# Nanobody variants against a BolA family transcriptional regulator

The target was a BolA family transcriptional regulator from Betaproteobacteria.

Target sequence: MPVVDLIRERLQTLDPLVLEIGDESHLHKGHAGNTGGGHYAVLVVSRHFEGASRLNRQKTVKSLLKDLFSDGIIHALGIRAAAPDEYFHTAD

Starting nanobody, numbered sequentially along its chain: QLQLVESGGGLVQAGGSMRLSCAASGSIIGALMGWHRQAPGKQRELVAAIFDDRTLYDDSVKGRFTISRDNTKNTVYLQMNSLKVEDTAVYYCARHDKSENERLYWGQGTQVTVSS

Predicted structure:
């Protein structure tokens, strides 16, 4: 199963309105230490983030993916996490 | 440029139904579309949103309102059932376009008035 699909499955717990996942590993082609693990970016918009701090949003997403980090499947993860109402407002 | 035009508002008796339409001047595929409302003296609030096949509703309308879309007509709908006086507001269609600097577009609004 592609890593993007694993990330998507894990994040379904958040019942996301928007979930976009990108594999950014090719952007690090000059990296000398190719010891495994990829670079990914996620955009997740979910009501679970209503009232949550930026730090807690990061923790929530990473905890749902913790096995992928500990198994070395994910090396680096960029996270954009938003509540639905703020996503509509911050687009301006 | 991109335009959103709401229609279908008007006066309806409590317990009644009404369908709002939002016609976009361009494709709505891949866009986050939503309905917001603003009652007199209140701030604009999100009522419902749709992205791809996923929907979200404010708790006050859940089970009574249904958001849907027709991509071939570039139109988003809000079916409102079991209307209450507190649903009285101006309803605005909104579009969040992730791919064009995350620009937010609003329609001019359509008035919904629910009489007791």
């Amino acid at each position: 199963m592609p890593v993007v699909d694993l990330i998507r499955e894990r994040l379904q717990t958040l019942d996301p309105l928007v979930l976009e996942i990108g594999d950014e590993s090719h952007l690090h082609k000059g990296h000398a230490g190719n010891t495994g693990g990829g670079h990914y970016a996620v955009l997740v918009v979910s009501r679970h983030f209503e009232g949550a701090s930026r730090l807690n949003r990061q923790k929530t997403v990473k905890s749902l993916l913790k096995d992928l980090f500990s198994d070395g499947i994910i090396h680096a993860l960029g996270i954009r996490a938003a509540a639905p109402d703020e996503y509509f407002h911050t687009a301006d | 440029q991109l335009q959103l035009v709401e229609s279908g508002g008007g006066l309806v008796q409590a317990g009644g139904s009404m369908r709002l339409s939002c016609a976009a001047s361009g494709s709505i595929i891949g866009a986050l579309m939503g309905w917001h409302r603003q009652a007199p003296g209140k701030q604009r609030e999100l009522v419902a949103a749709i992205f791809d096949d996923r929907t979200l509703y404010d708790d006050s309308v859940k089970g009574r309102f249904t958001i849907s879309r027709d991509n071939t007509k570039n139109t988003v709908y809000l079916q409102m059932n079991s209307l209450k006086v507190e649903d009285t507001a101006v309803y605005y269609c909104a579009r969040h376009d992730k791919s064009e600097n995350e620009r937010l577009y609003w329609g001019q609004g359509t008035q919904v008035t629910v009489s007791s």

All structures were predicted, and every outcome was computed from their interfaces rather than measured.

## Trial 1: tryptophan in place of Gly34 and His96, phenylalanine in place of Leu104

These edits enlarged one residue in the binder's CDR1 loop and two in CDR3. The starting design had no reliable placement on the target, so the original contacts were unknown. The variant ranked lower, and the start remained the parent sequence. The variant could not be placed either, leaving no contacts to explain the drop.

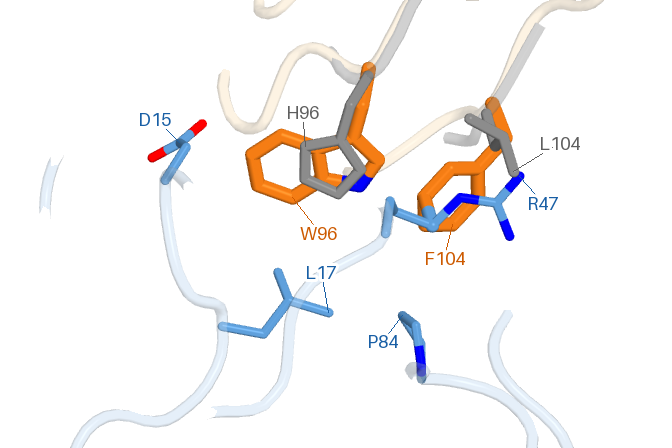
Tryptophan in place of His96 and phenylalanine in place of Leu104, with the old binder overlaid on the new pose, old side chains gray, new ones orange, and target Asp15, Leu17, Arg47 and Pro84 blue. The close-ups each come from a single predicted structure, whose polar contacts are dashed; the description keeps to bonds found in a majority of the models.

## Trial 2: arginine in place of His96

His96, with no assignable contacts, was now edited alone. Arginine ranked higher and entered the parent sequence. The binder took a definite position, with Arg96 lying against target Tyr87, Phe88 and Ala91 and hydrogen bonding to the backbone of Tyr87 and Thr90. Arginine's reach and hydrogen bond donors probably outweighed any repulsion from nearby target Arg80.

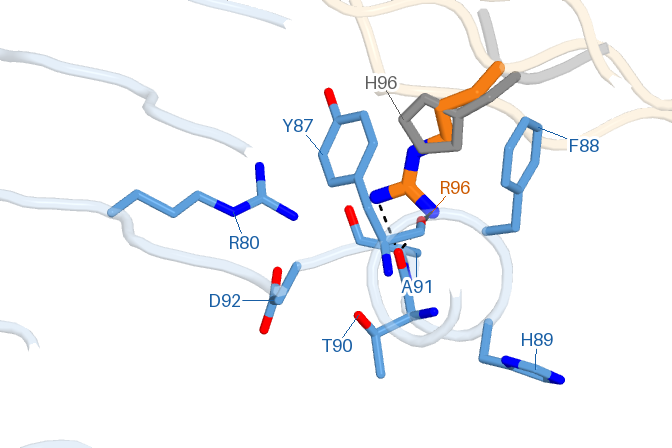
Arginine in place of His96, with target Arg80, Tyr87, Phe88, Thr90 and Ala91.

## Trial 3: glutamine in place of Glu102

In CDR3, Glu102 formed a salt bridge with target Arg80. Glutamine ranked lower than the parent sequence, and the binder's placement became uncertain. It kept the shape but removed the charge, suggesting that the salt bridge helped in this background.

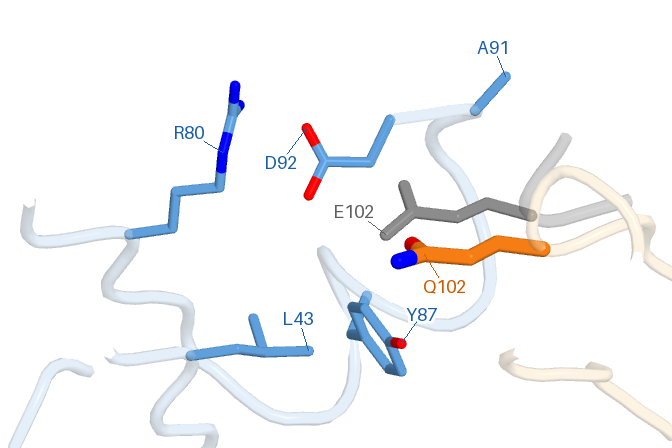
Glutamine in place of Glu102, with target Leu43, Arg80 and Tyr87.

## Trial 4: phenylalanine in place of Met33, valine in place of Arg54, tryptophan in place of Leu104

Met33 grazed target Phe88, and Leu104 rested against it. Arg54, in CDR2, contacted target Leu17 and hydrogen bonded to the backbone of Pro16. The combination ranked far lower and gave no dependable complex. Crowding around target Phe88 or loss of the arginine's contacts could each have contributed.

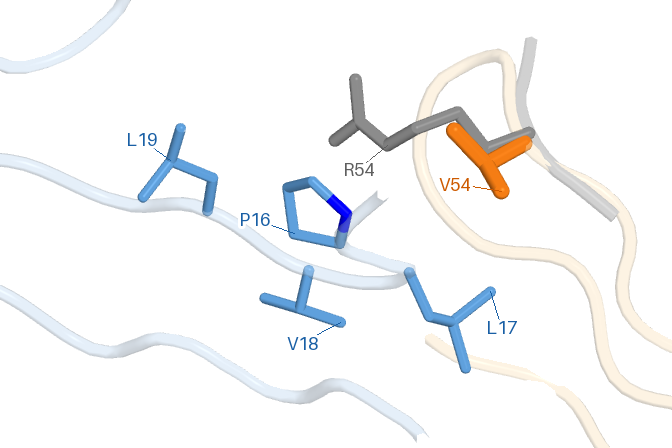
Valine in place of Arg54, overlaid on the parent's pose beside target Pro16, Leu17 and Val18.

## Trial 5: asparagine in place of Arg96

Arg96 lay along target Tyr87, Phe88 and Ala91 and bonded to the backbone there. With asparagine, the design ranked far lower and lost its defined position. Asparagine can also donate hydrogen bonds, but it was probably too short to reach the same partners.

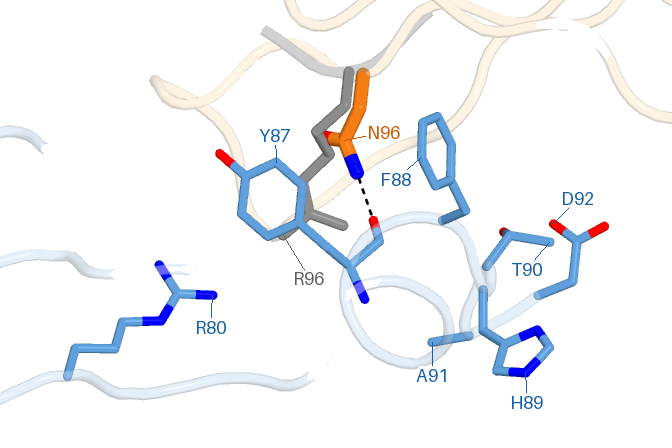
Asparagine in place of Arg96, with target Arg80 and the stretch from Tyr87 to Asp92.

## Trial 6: leucine in place of Gly34

Gly34 made only glancing contact with target Phe88. Leucine ranked far lower than the parent sequence, and no trustworthy arrangement emerged. Having no side chain, glycine likely left room for the target's ring that leucine took away.

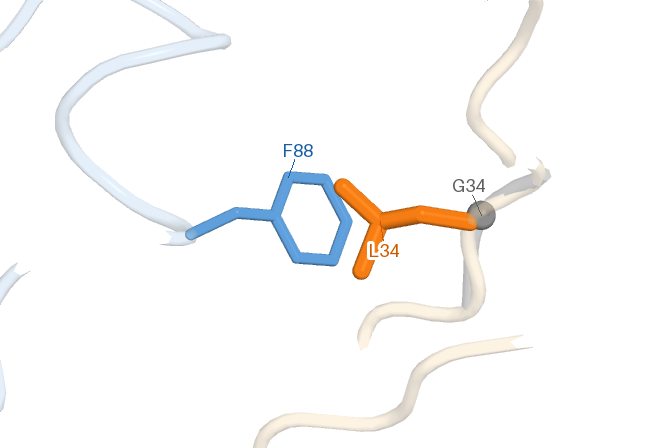
Leucine in place of Gly34, overlaid on the parent's pose beside target Phe88.

## Trial 7: isoleucine in place of Phe51 and Leu104, phenylalanine in place of Arg54

Phe51 contacted target Val18, Arg54 engaged target Pro16 and Leu17, and Leu104 met target Phe88. Together the edits ranked far lower. The binder could not be positioned reliably, and although lost hydrogen bonding or altered packing was plausible, this trial did not separate them.

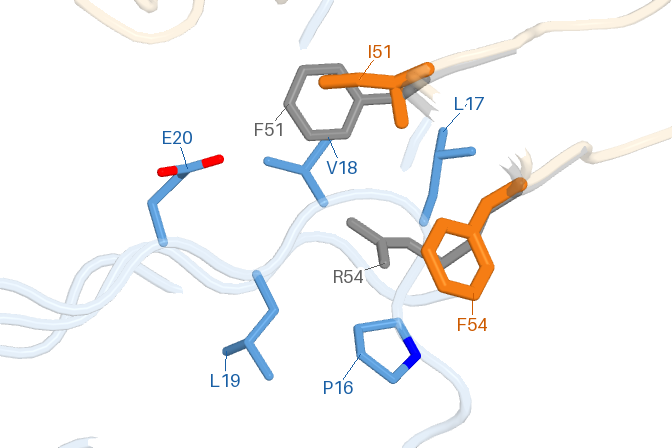
Phenylalanine in place of Arg54 and isoleucine in place of Phe51, overlaid on the parent's pose along target Pro16 to Glu20.

## Trial 8: serine in place of Leu32

Leu32, in CDR1, sat among target Leu17, Val18, Tyr87 and Phe88. The serine variant ranked far lower, with no settled placement. A small polar side chain presumably could not fill this hydrophobic patch, where two stretches of the target met.

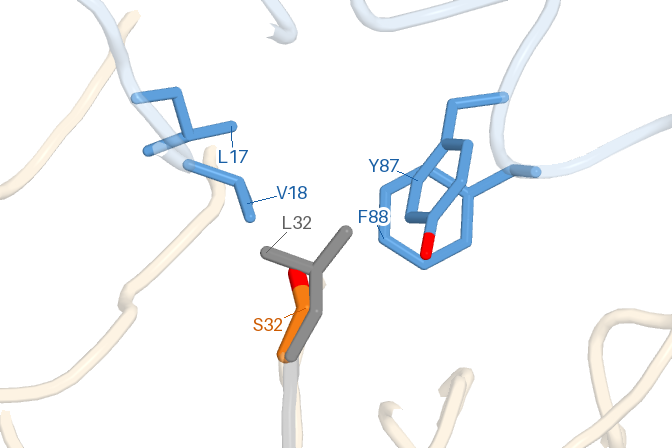
Serine in place of Leu32, overlaid on the parent's pose with target Leu17, Val18, Tyr87 and Phe88.

## Trial 9: isoleucine in place of Leu32, methionine in place of Arg96 and Leu104

All three original residues touched target Phe88. Leu32 also reached the rest of the hydrophobic patch, and Arg96 bonded to the target's backbone. This set ranked far lower and left the complex unresolved. Methionine could not supply arginine's hydrogen bonds, though reshaping either leucine may have mattered too.

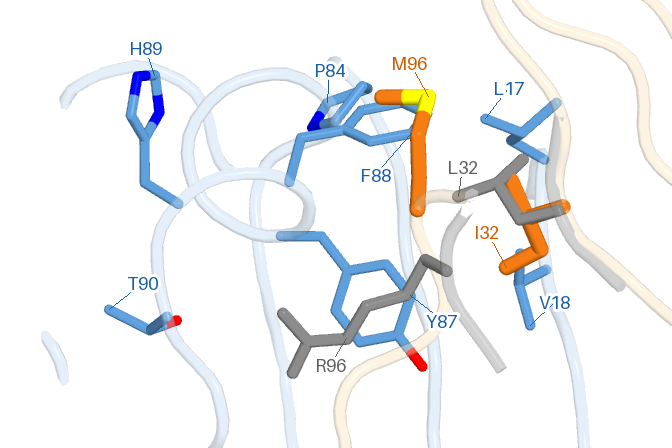
Methionine in place of Arg96 and isoleucine in place of Leu32, overlaid on the parent's pose with target Leu17, Val18, Tyr87, Phe88 and Thr90.

## Trial 10: phenylalanine in place of Arg54

This edit from trial 7 was made alone, replacing the side chain that bonded to the backbone of target Pro16 and leaned on Leu17. It ranked far lower, and the binder's position was again unclear. The site appeared to need a flexible, positively charged donor, which an aromatic ring could not replace.

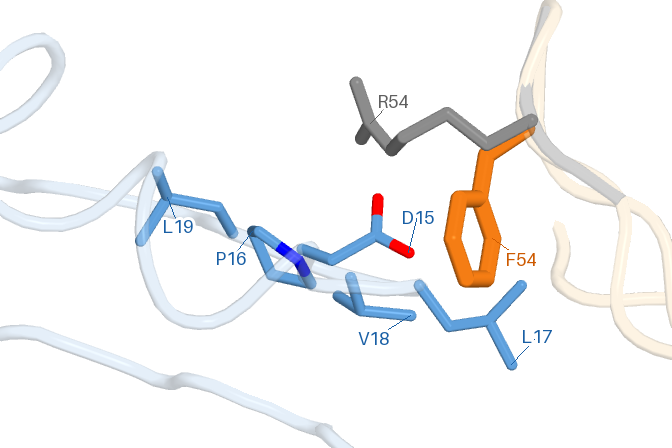
Phenylalanine in place of Arg54, overlaid on the parent's pose along target Asp15 to Leu19.

## Trial 11: serine in place of Phe51 and Lys98, tyrosine in place of Leu56

In CDR2, Phe51 touched target Val18, and Leu56 touched target Arg47 and Pro84. Lys98, in CDR3, formed a salt bridge with target Glu20. The variant ranked far higher and became the parent sequence.

Ser51 contacted target Leu17 and hydrogen bonded to its backbone. Tyr56 kept leucine's partners while adding contact with target Leu17 and a hydrogen bond to Glu50. Ser98 only brushed target Glu20, but binder Ser99 now bonded to that glutamate through both backbone and side chain. The new hydrogen bonds plausibly outweighed the lost salt bridge, although no single edit could be credited.

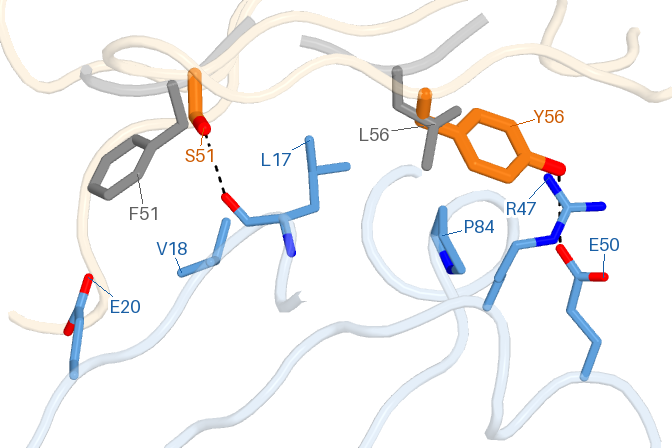
Tyrosine in place of Leu56 and serine in place of Phe51, with target Leu17, Val18, Arg47, Glu50 and Pro84.

## Trial 12: histidine in place of Tyr57

Tyr57, in CDR2, hydrogen bonded to target Arg47 through its own backbone. Histidine ranked about the same and was not kept. The bond persisted, probably because it did not depend on which ring the position carried.

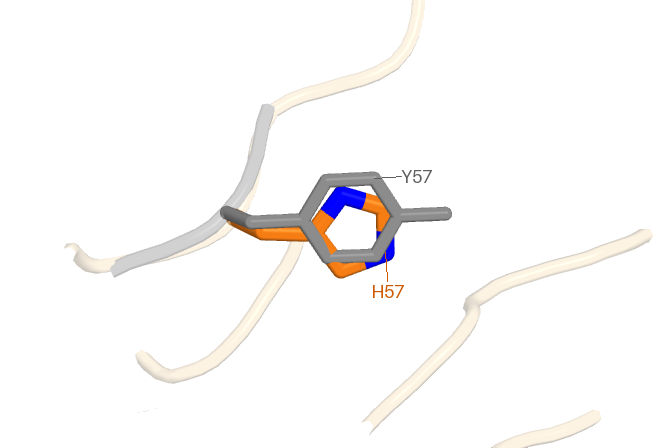
Histidine in place of Tyr57, with no target residue close enough to be drawn.

## Trial 13: methionine in place of Leu32, aspartate in place of Tyr57, tryptophan in place of Arg96

Leu32 occupied the hydrophobic patch, the backbone of Tyr57 bonded to target Arg47, and Arg96 engaged target Tyr87 and Phe88. The result ranked far lower than the parent sequence and had no convincing placement. Exchanging arginine for a bulky ring was one possible cause, inseparable here from the other edits.

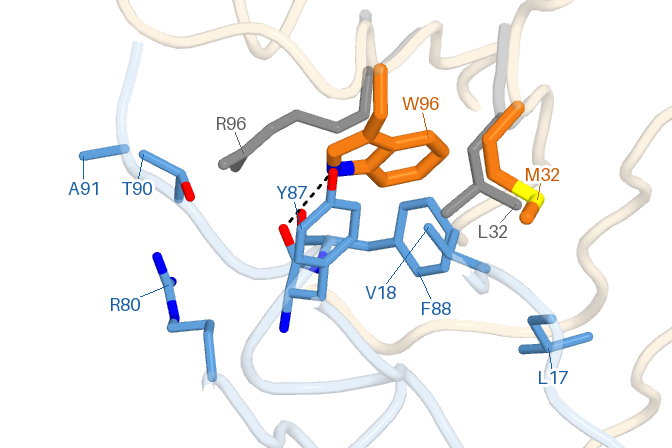
Tryptophan in place of Arg96 and methionine in place of Leu32, with target Leu17, Val18, Arg80, Tyr87 and Phe88.

## Trial 14: methionine in place of Leu32

Only Leu32, nestled against target Leu17, Val18, Tyr87 and Phe88, changed this time. Methionine ranked lower. It touched the same residues, so the contacts did not explain the loss, though leucine's branched, less flexible shape may have fitted better.

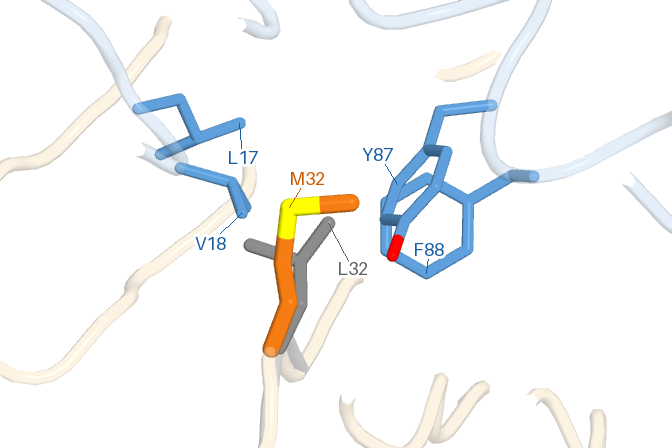
Methionine in place of Leu32, with target Leu17, Val18, Tyr87 and Phe88.

## Trial 15: asparagine in place of Gly30, lysine in place of Arg54, phenylalanine in place of Glu102

Gly30, in CDR1, had no consistent target contact. Arg54 lay against target Pro16 and Leu17, hydrogen bonded to Gln12 and the Pro16 backbone, and formed a salt bridge with Asp15. Glu102 paired with target Arg80. The ranking was essentially unchanged, and the parent sequence stayed.

Asn30 found no steady partner. Lys54 kept target Asp15 and Leu17 but lost Gln12 and Pro16. Phe102 rested against target Arg80 and Tyr87, and binder Arg96 no longer sat near Arg80's positive charge. New packing and reduced repulsion may have offset the lost polar bonds.

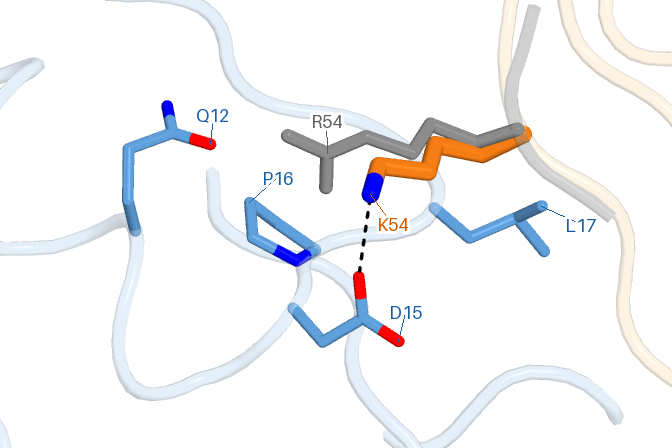
Lysine in place of Arg54, with target Gln12, Asp15, Pro16 and Leu17.

## Trial 16: valine in place of Ser98

Ser98 was in marginal contact with target Glu20. Valine ranked higher and was carried into the parent sequence. It fitted against target Val18 and Glu20, while binder Glu102 gained a hydrogen bond to target Tyr87 and binder Arg96 was no longer close to target Arg80. Added nonpolar contact and these shifts apparently more than repaid the loss of binder Ser99's bonds to Glu20.

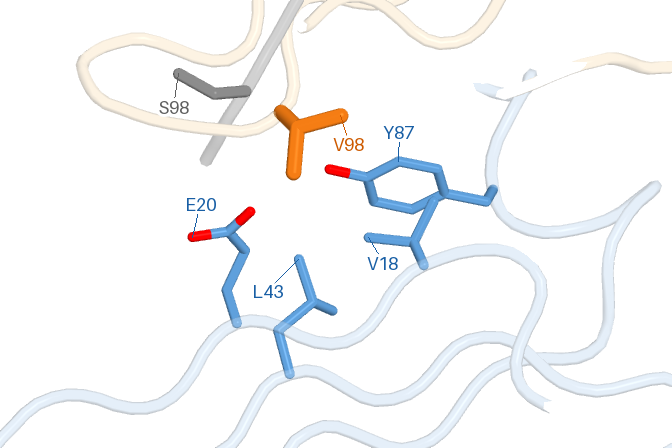
Valine in place of Ser98, with target Val18, Glu20, Leu43 and Tyr87.

## Trial 17: phenylalanine in place of Asp97

Asp97, in CDR3, only skimmed target Tyr87. Phenylalanine ranked far lower. Its contact was equally faint, and binder Arg96 even gained a bond to the backbone of target Thr90, so the contacts did not account for the result. Aspartate may have supported the loop's shape.

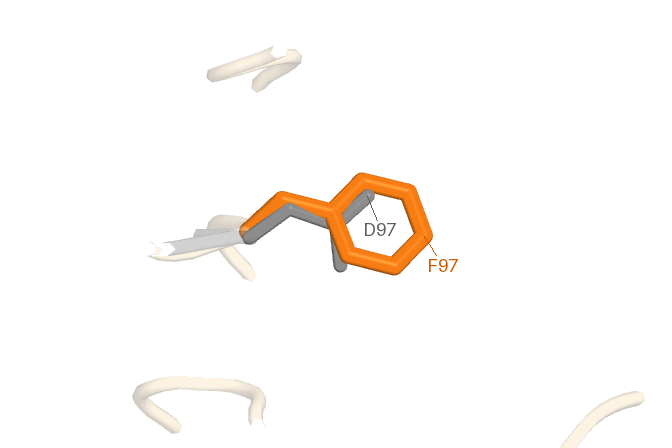
Phenylalanine in place of Asp97, with no target residue near enough to appear.

## The final design

The best design came from trial 16 and ranked far higher than the start, with a confidently predicted interface. It carried serine in place of Phe51, tyrosine in place of Leu56, arginine in place of His96 and valine in place of Lys98.

Final sequence: QLQLVESGGGLVQAGGSMRLSCAASGSIIGALMGWHRQAPGKQRELVAAISDDRTYYDDSVKGRFTISRDNTKNTVYLQMNSLKVEDTAVYYCARRDVSENERLYWGQGTQVTVSS

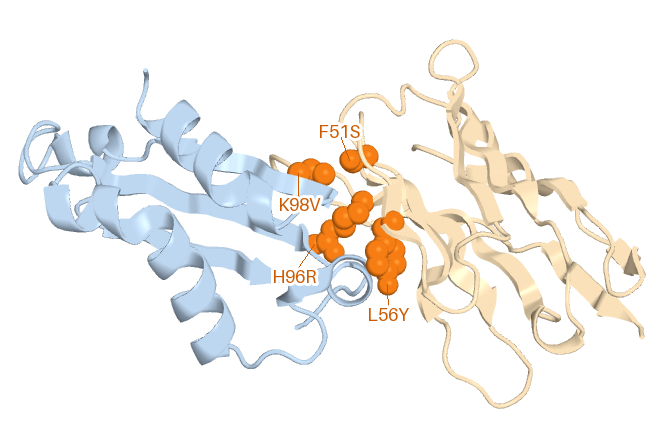
The whole final complex, with the target pale blue, the binder pale orange and side chains differing from the start as orange spheres.

## What this target wanted from a binder

The predictions favored a snug seat for target Phe88, formed by binder Leu32, Ala49, Ala94, Arg96 and Leu104 with framework His36 and Leu46. Leucine was preferred at 32, where it also spanned target Leu17, Val18 and Tyr87. Position 96 favored arginine, a long donor that reached the backbone of target Tyr87.

Around this core, they favored a positive side chain at 54 facing target Asp15, and compact, nonpolar valine at 98 against target Val18. Ser51 and Tyr56, introduced together, offered hydroxyls to the target's Leu17 backbone and Glu50. The backbone of binder Tyr57 and the charge of Asp59 held target Arg47. Opposite target Arg80, glutamate at 102 was preferred to glutamine, although phenylalanine was tolerated alongside other edits.

The predictions disfavored bulk at 34, a small polar residue at 32, a short side chain at 96, and phenylalanine at 54 or 97. Replacements of Leu104 appeared only in lower-ranking combinations, so their own effect remained unknown. Gly34 and Asp97 showed that little contact with the target did not make a position safe to edit.